Minibinder variants against the molybdopterin synthase sulfur carrier subunit

The target is the molybdopterin synthase sulfur carrier subunit from an unclassified Sutterella.

Target sequence: MKIEVKYFALLREAVAVDSETIELEAAAATVNDVREKLCEDPSRRTAFETVKRIRAAVNGEMAPMTAEVKDGDVVAFFPPVTGG

Starting binder sequence: DKKERLKELFEIFLYILENHKLSEEEFYKIFSKLFGGFFSERQVKFLFDYFLETYEEGNIEKNRKDILEIFLFMYEQYEKRQ

Predicted starting complex, target first:
């Protein structure tokens, strides 16, 4: 499946891109699976580990990390604007 | 254009927040009136809490562009599902 990923605020700055597309081979996936796929890249892993309390949305609706994602979904990650 | 209207309302709320002393409940009522036509109730609550957290930590001017981008993104996604 293909997932569009959007980064906002401090997380966008840490990753240095606004968006990217990833592919997951699984027929079923969660927001957490998307995050773990992104974190295969060391720079993304560092960004997700450094920026705390990251929240997620699927197609513009706030979603927990356990929420299901489908092919073509847009997964957005919203850090707090401040690092805490 | 609805995006331009959203940007306008964002600036209006910023002005209210910076120039009035109101309770959090009173600010939420105003926020809901301004943005309730653009977002679901759950989105409104999330965006208000997110906005207020940023403002309370004193970073609103530094991060106002980032917050507006989130508002615009969530509106676009909400509108697509209509």
């Amino acid at each position: 499946m293909k997932i569009e990923v959007k980064y906002f605020a401090l997380l966008r700055e840490a990753v240095a891109v606004d968006s990217e597309t990833i592919e997951l081979e699984a027929a079923a996936a969660t927001v957490n699976d998307v995050r773990e796929k992104l974190c295969e890249d060391p720079s993304r892993r560092t960004a997700f580990e450094t920026v705390k309390r990251i929240r997620a949305a699927v197609n513009g609706e706030m979603a927990p990390m356990t929420a299901e994602v489908k092919d073509g979904d847009v997964v957005a990650f919203f850090p707090p604007v401040t690092g805490g | 254009d609805k995006k331009e209207r959203l940007k306008e309302l964002f600036e209006i709320f910023l002005y209210i927040l910076e120039n009035h002393k109101l309770s959090e409940e009173e600010f939420y009522k105003i926020f809901s009136k301004l943005f309730g036509g653009f977002f679901s109730e759950r989105q409104v609550k999330f965006l208000f809490d997110y906005f207020l957290e940023t403002y309370e930590e004193g970073n609103i001017e530094k991060n106002r562009k980032d917050i507006l981008e989130i508002f615009l993104f969530m509106y676009e996604q909400y509108e697509k599902r209509q």

All structures and substitution effects here are computed predictions, not measurements.

The first variant combines F to Q at position 46, L to F at position 72 and M to F at position 74, and appears beneficial to predicted binding. In binder helix 3, F46 lies against target R55, M62 and F78, whereas Q46 meets E61 and M62 and hydrogen-bonds to the M62 backbone. In helix 4, F74 trades methionine's contact with target F78 for a patch formed by A57, G60, E61 and M62. Position 72 makes no lasting contact either way. All three substitutions are carried forward.

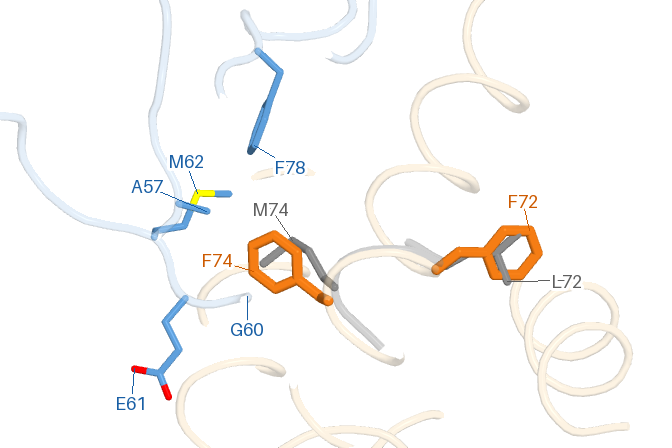
M to F at position 74 and L to F at position 72, with old side chains gray, new ones orange, and target A57, G60, E61, M62 and F78 blue. These views use one predicted model apiece and draw its polar contacts as dashes; the text goes by what most predictions agree on, which may be fewer bonds.

Under evaluation next are Q to L at position 43, I to V at position 67 and F to Y at position 73, and the result is predicted to bind far more loosely than the best design so far. Leucine cannot make the hydrogen bond from binder Q43 to the target G60 backbone, Y73 loses target V74, and binder Q46 loses its backbone bond. Any of these may contribute.

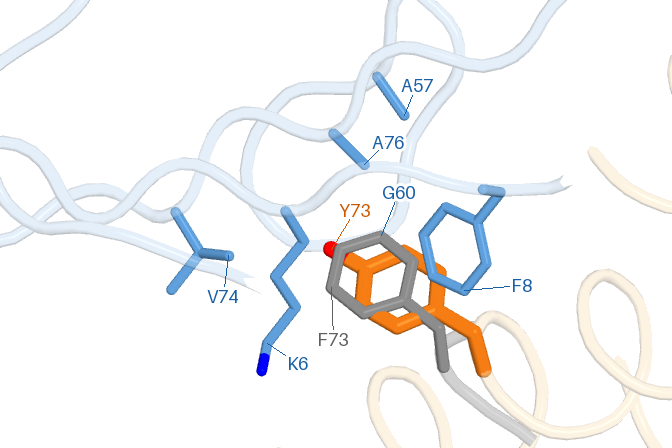
F to Y at position 73, with target K6, F8, G60, V74 and A76.

For Q to W at position 46, N to V at position 63 and R to Y at position 81, the prediction is far worse than for the best design so far. W46 reaches target F78 and V63 reaches target T82, but they give up hydrogen bonds to the backbones of target M62 and V81, respectively. Y81 keeps arginine's bond to target N59. The added packing may not repay the lost polar contacts.

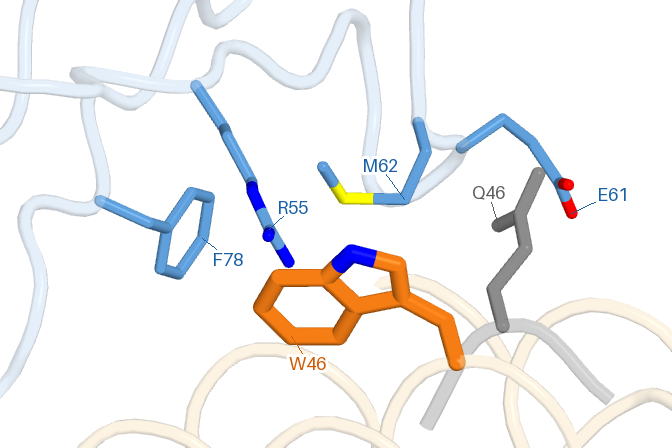
Q to W at position 46, with target R55, E61, M62 and F78.

With Q to W at position 46 alone, affinity is expected to decrease. Tryptophan still touches target M62 but loses the backbone bond and the contact with E61, and the salt bridge from binder R42 to target E61 disappears. This site seems to suit a slim amide better than a bulky ring.

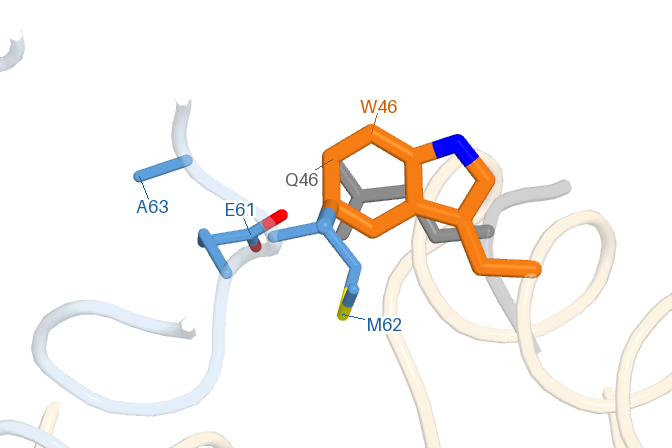
Q to W at position 46, with target E61, M62 and A63.

One would expect the variant with I to V at position 67 to bind about as tightly as the best design so far. Either side chain rests against target V81 from helix 4, so the extra carbon seems dispensable. I67 stays.

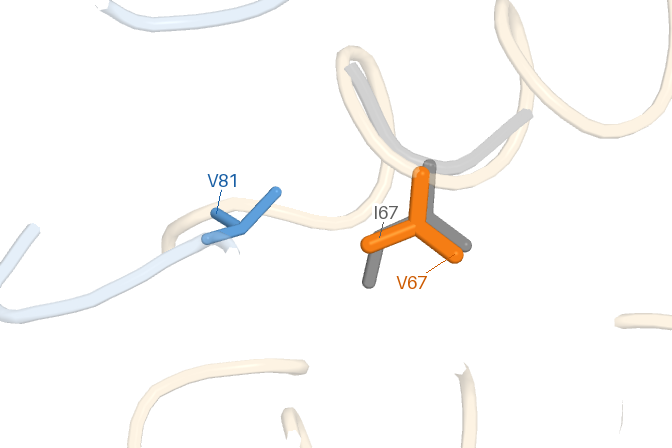
I to V at position 67, with target V81.

Introduced into the best design so far, N to R at position 63 and Q to E at position 77 tighten predicted binding. Early in helix 4, R63 gives up asparagine's bond to the target V81 backbone, but lies along V81 and T82 and forms a salt bridge with target E13. E77 touches target N59, G60 and V74, as glutamine does. The new charge pair is a plausible cause, though it is not isolated. Both substitutions are carried forward.

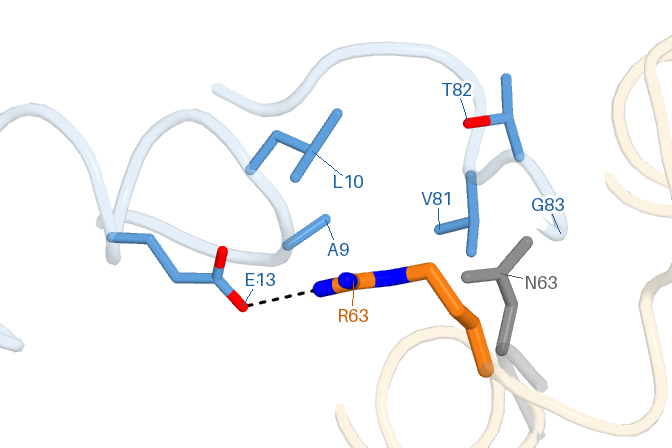
N to R at position 63, with target L10, E13, V81 and T82.

Pairing D to F at position 66 with F to T at position 74 appears strongly detrimental to predicted binding. F66 keeps aspartate's contacts with target A9 and V81 and removes a negative charge near target E13. The small T74, however, only grazes target G60, leaving most of the patch under F74 uncovered, which may outweigh any relief of repulsion.

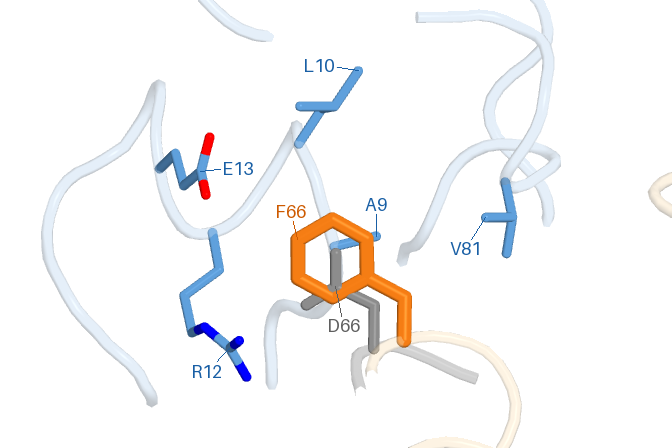
D to F at position 66, with target A9, R12, E13 and V81.

Here F to M at position 74 is evaluated alone, and the modelled binder is looser than the best design so far. Methionine retains target G60 and M62 but loses A57 and E61. A flat ring probably covers the surface around a glycine better than a narrow, flexible chain does.

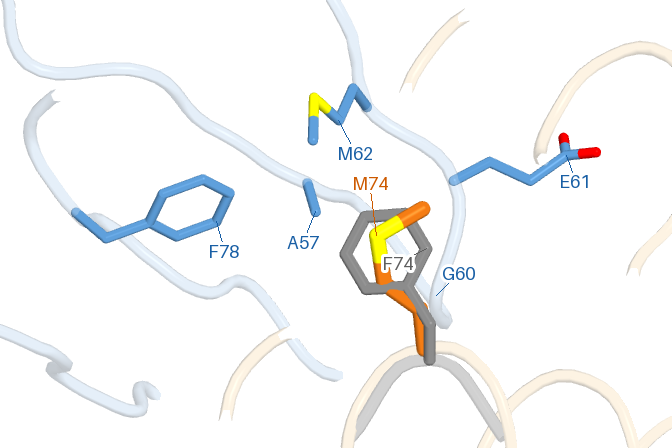
F to M at position 74, with target A57, G60, E61, M62 and F78.

For E to Y at position 69, the prediction is about level with the best design so far. This helix 4 position keeps its contact with target F8 but loses a salt bridge to target R12, suggesting that the bridge is not essential. E69 stays.

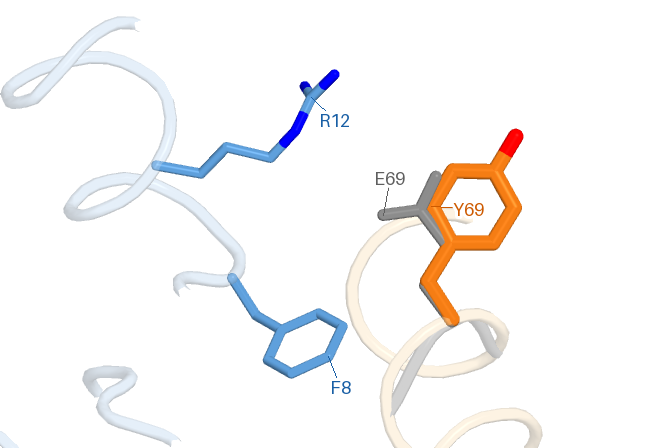
E to Y at position 69, with target F8 and R12.

Given Q to M at position 46 and E to Q at position 77, affinity is expected to fall sharply. M46 touches target M62 but loses E61, and its side chain cannot replace the amide's backbone bond. Q77 keeps target N59 and G60 but slips off V74. The loss at position 46 echoes the tryptophan variant, although either substitution could contribute.

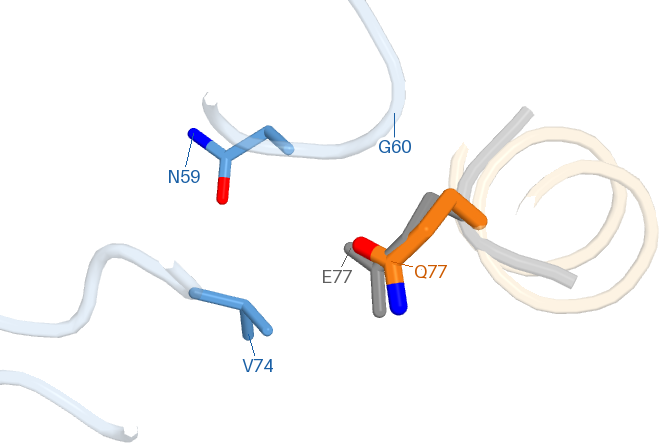
E to Q at position 77, with target N59, G60 and V74.

A variant with E to L at position 69 and E to M at position 77 would be expected to bind about as well as the best design so far. L69 keeps target F8 without the R12 salt bridge, and M77 covers target N59, G60 and V74 as glutamate does. Neither position seems to require a negative charge. The pair is not kept.

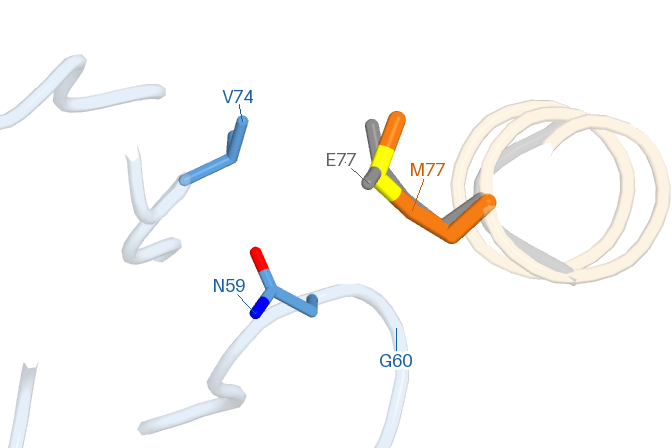
E to M at position 77, with target N59, G60 and V74.

Built into the best design so far, G to K at position 58 and R to N at position 63 roughly preserve predicted binding. Loop position 58 only brushes target G83 either way. N63 keeps target V81 but loses T82 and the E13 salt bridge. Unless the lysine compensates, that bridge matters less than the earlier gain suggests. Neither substitution is kept.

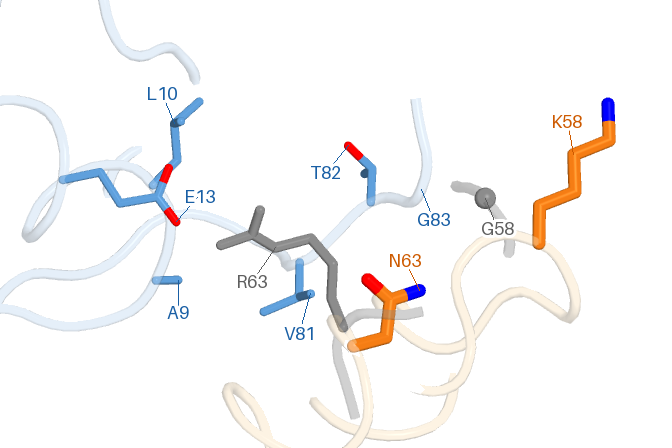
R to N at position 63 and G to K at position 58, with target E13, V81, T82 and G83.

Together, T to W at position 54, F to M at position 74 and R to H at position 81 appear highly detrimental to computed binding. W54 and H81 still touch target V81 and N59, respectively, but each loses a hydrogen bond there. M74 meets only target G60. Since M74 is unfavorable alone, it probably explains part of the drop.

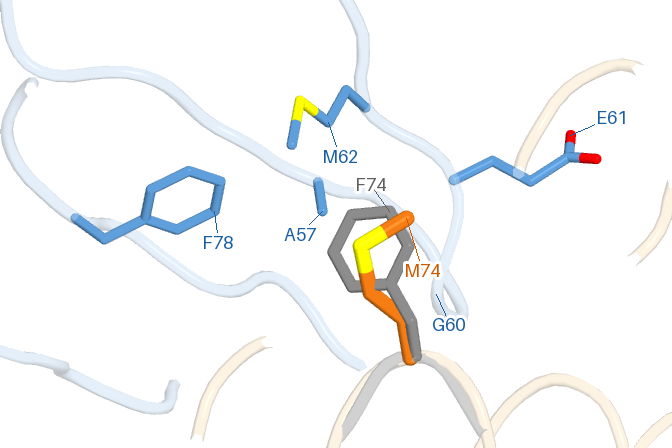
F to M at position 74, with target A57, G60, E61, M62 and F78.

The next substitution evaluated is F to Y at position 73, and the result is predicted to bind more loosely than the best design so far. Tyrosine keeps the ring's contacts with target K6, F8, G60, V74 and A76, adds A57, and hydrogen-bonds to the G60 and V74 backbones. These contacts do not explain the decline. One possibility is that stripping water from the hydroxyl costs more than its bonds return.

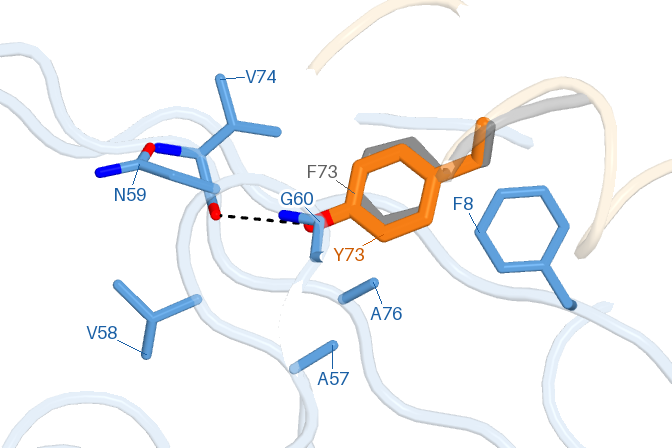
F to Y at position 73, with target F8, A57, G60, V74 and A76.

For Y to I at position 50, the prediction is far better than for the best design so far. From helix 3, Y50 spans target M62, F78 and P80 and bonds to the P79 backbone, whereas I50 touches only F78. Elsewhere, binder N59 gains contact with target T82 and a bond to the G83 backbone, while binder T54, E57 and D66 lose interactions. The local contacts alone do not explain the gain, but a compact hydrophobic side chain may let the helices settle differently against the target's C-terminal tail. I50 is carried forward.

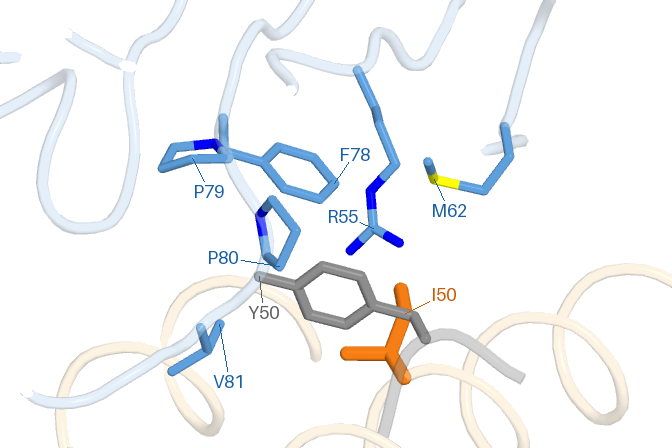
Y to I at position 50, with target M62, F78, P79 and P80.

With K to L at position 62, affinity is expected to drop. K62, in helix 4, only skims target G83, and leucine has no persistent contact. The effect may be indirect, since binder N59 loses its hold on target T82 and G83.

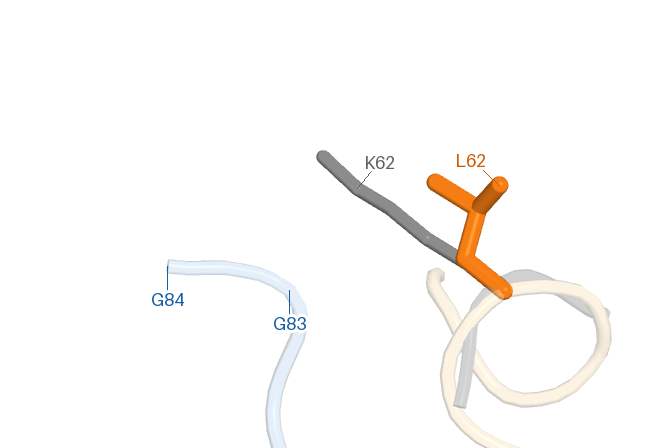
K to L at position 62, with target G83 and G84.

One would expect I to V at position 67 plus E to V at position 79 to leave binding about level with the best design so far. V67 rests on target V81, which I67 now only grazes, and position 79 has no regular contact in either form. Neither substitution is kept.

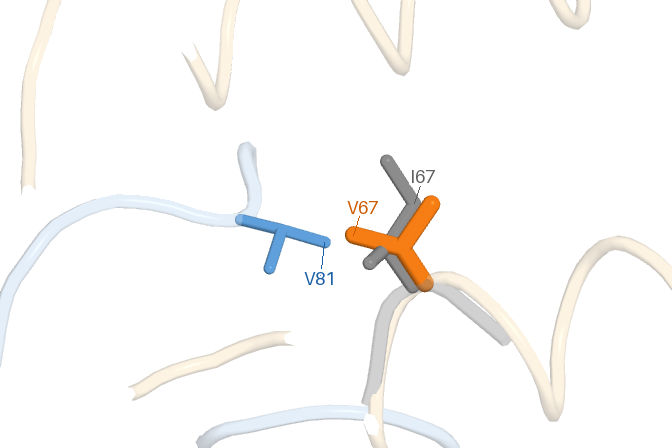
I to V at position 67, with target V81.

Placed in the best design so far, R to N at position 63 and E to Y at position 77 greatly loosen predicted binding. N63 gains a bond to the target G83 backbone but loses arginine's contacts with L10, T82 and E13. Y77 has the same target neighbors as glutamate, while binder N59 and R81 lose their hydrogen bonds. Asparagine is tolerated at position 63 in an earlier variant, so tyrosine may fit poorly, or arginine may matter more alongside I50.

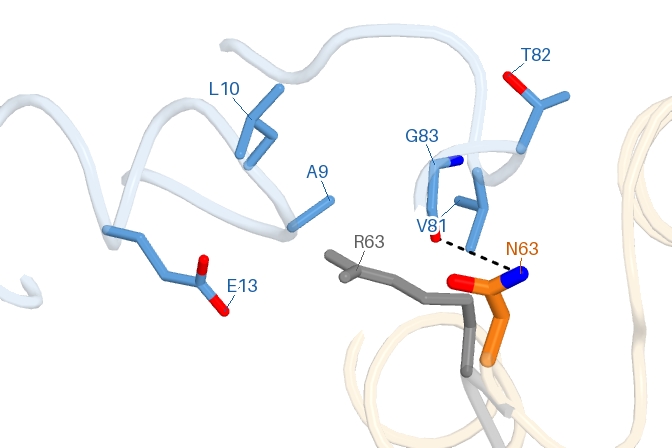
R to N at position 63, with target L10, E13, V81, T82 and G83.

Now in the presence of I50, F to M at position 74 appears strongly detrimental to predicted binding. Methionine again keeps target G60 and M62 but misses A57, supporting the inference that this patch needs the breadth of a ring.

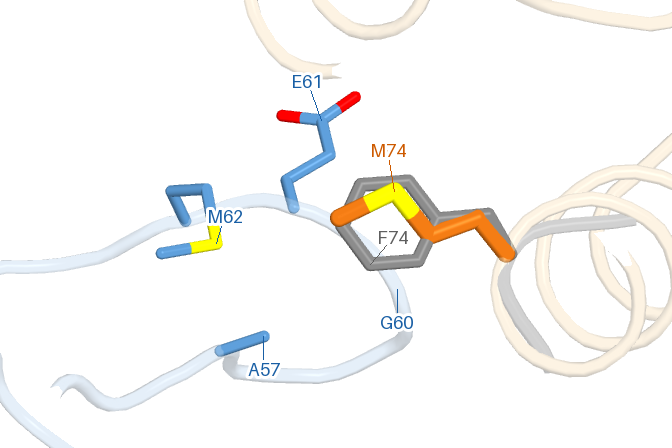
F to M at position 74, with target A57, G60, E61 and M62.

The best design overall carries Q46, I50, R63, F72, F74 and E77. It is predicted to bind far better than the starting design, and its interface is modelled with confidence.

Final binder sequence: DKKERLKELFEIFLYILENHKLSEEEFYKIFSKLFGGFFSERQVKQLFDIFLETYEEGNIEKRRKDILEIFFFFYEEYEKRQ

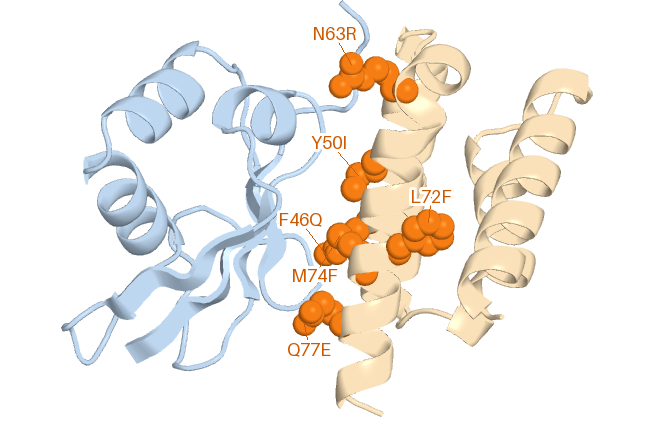
The whole final complex, with the target pale blue, the binder pale orange and side chains that differ from the start as orange spheres.

The predictions favor a binder that covers the target's strands and adjoining loops with hydrophobic side chains from helices 3 and 4. Binder F74 covers target A57, G60 and M62, while binder F73 lies against target K6, F8, G60, V74 and A76. The compact I50 joins the unvaried binder I70 on target F78.

Around this core, the predictions favor polar side chains that reach the target backbone, most clearly binder Q46 at target M62. Binder Q43 at target G60 and binder N59 at target G83 fit the same pattern on less direct evidence. Binder R63 and E77 are favored as a pair, although neither charge is shown to be essential. Positions 67, 69 and 79 tolerate the replacements tried.

On the binder, the predictions argue against tryptophan at position 46, tyrosine at 50 or 73, leucine at 62 and methionine at 74. They also caution against choosing a side chain simply for its extra contacts: at both 50 and 73, tyrosine touches more of the target than the residue that is favored.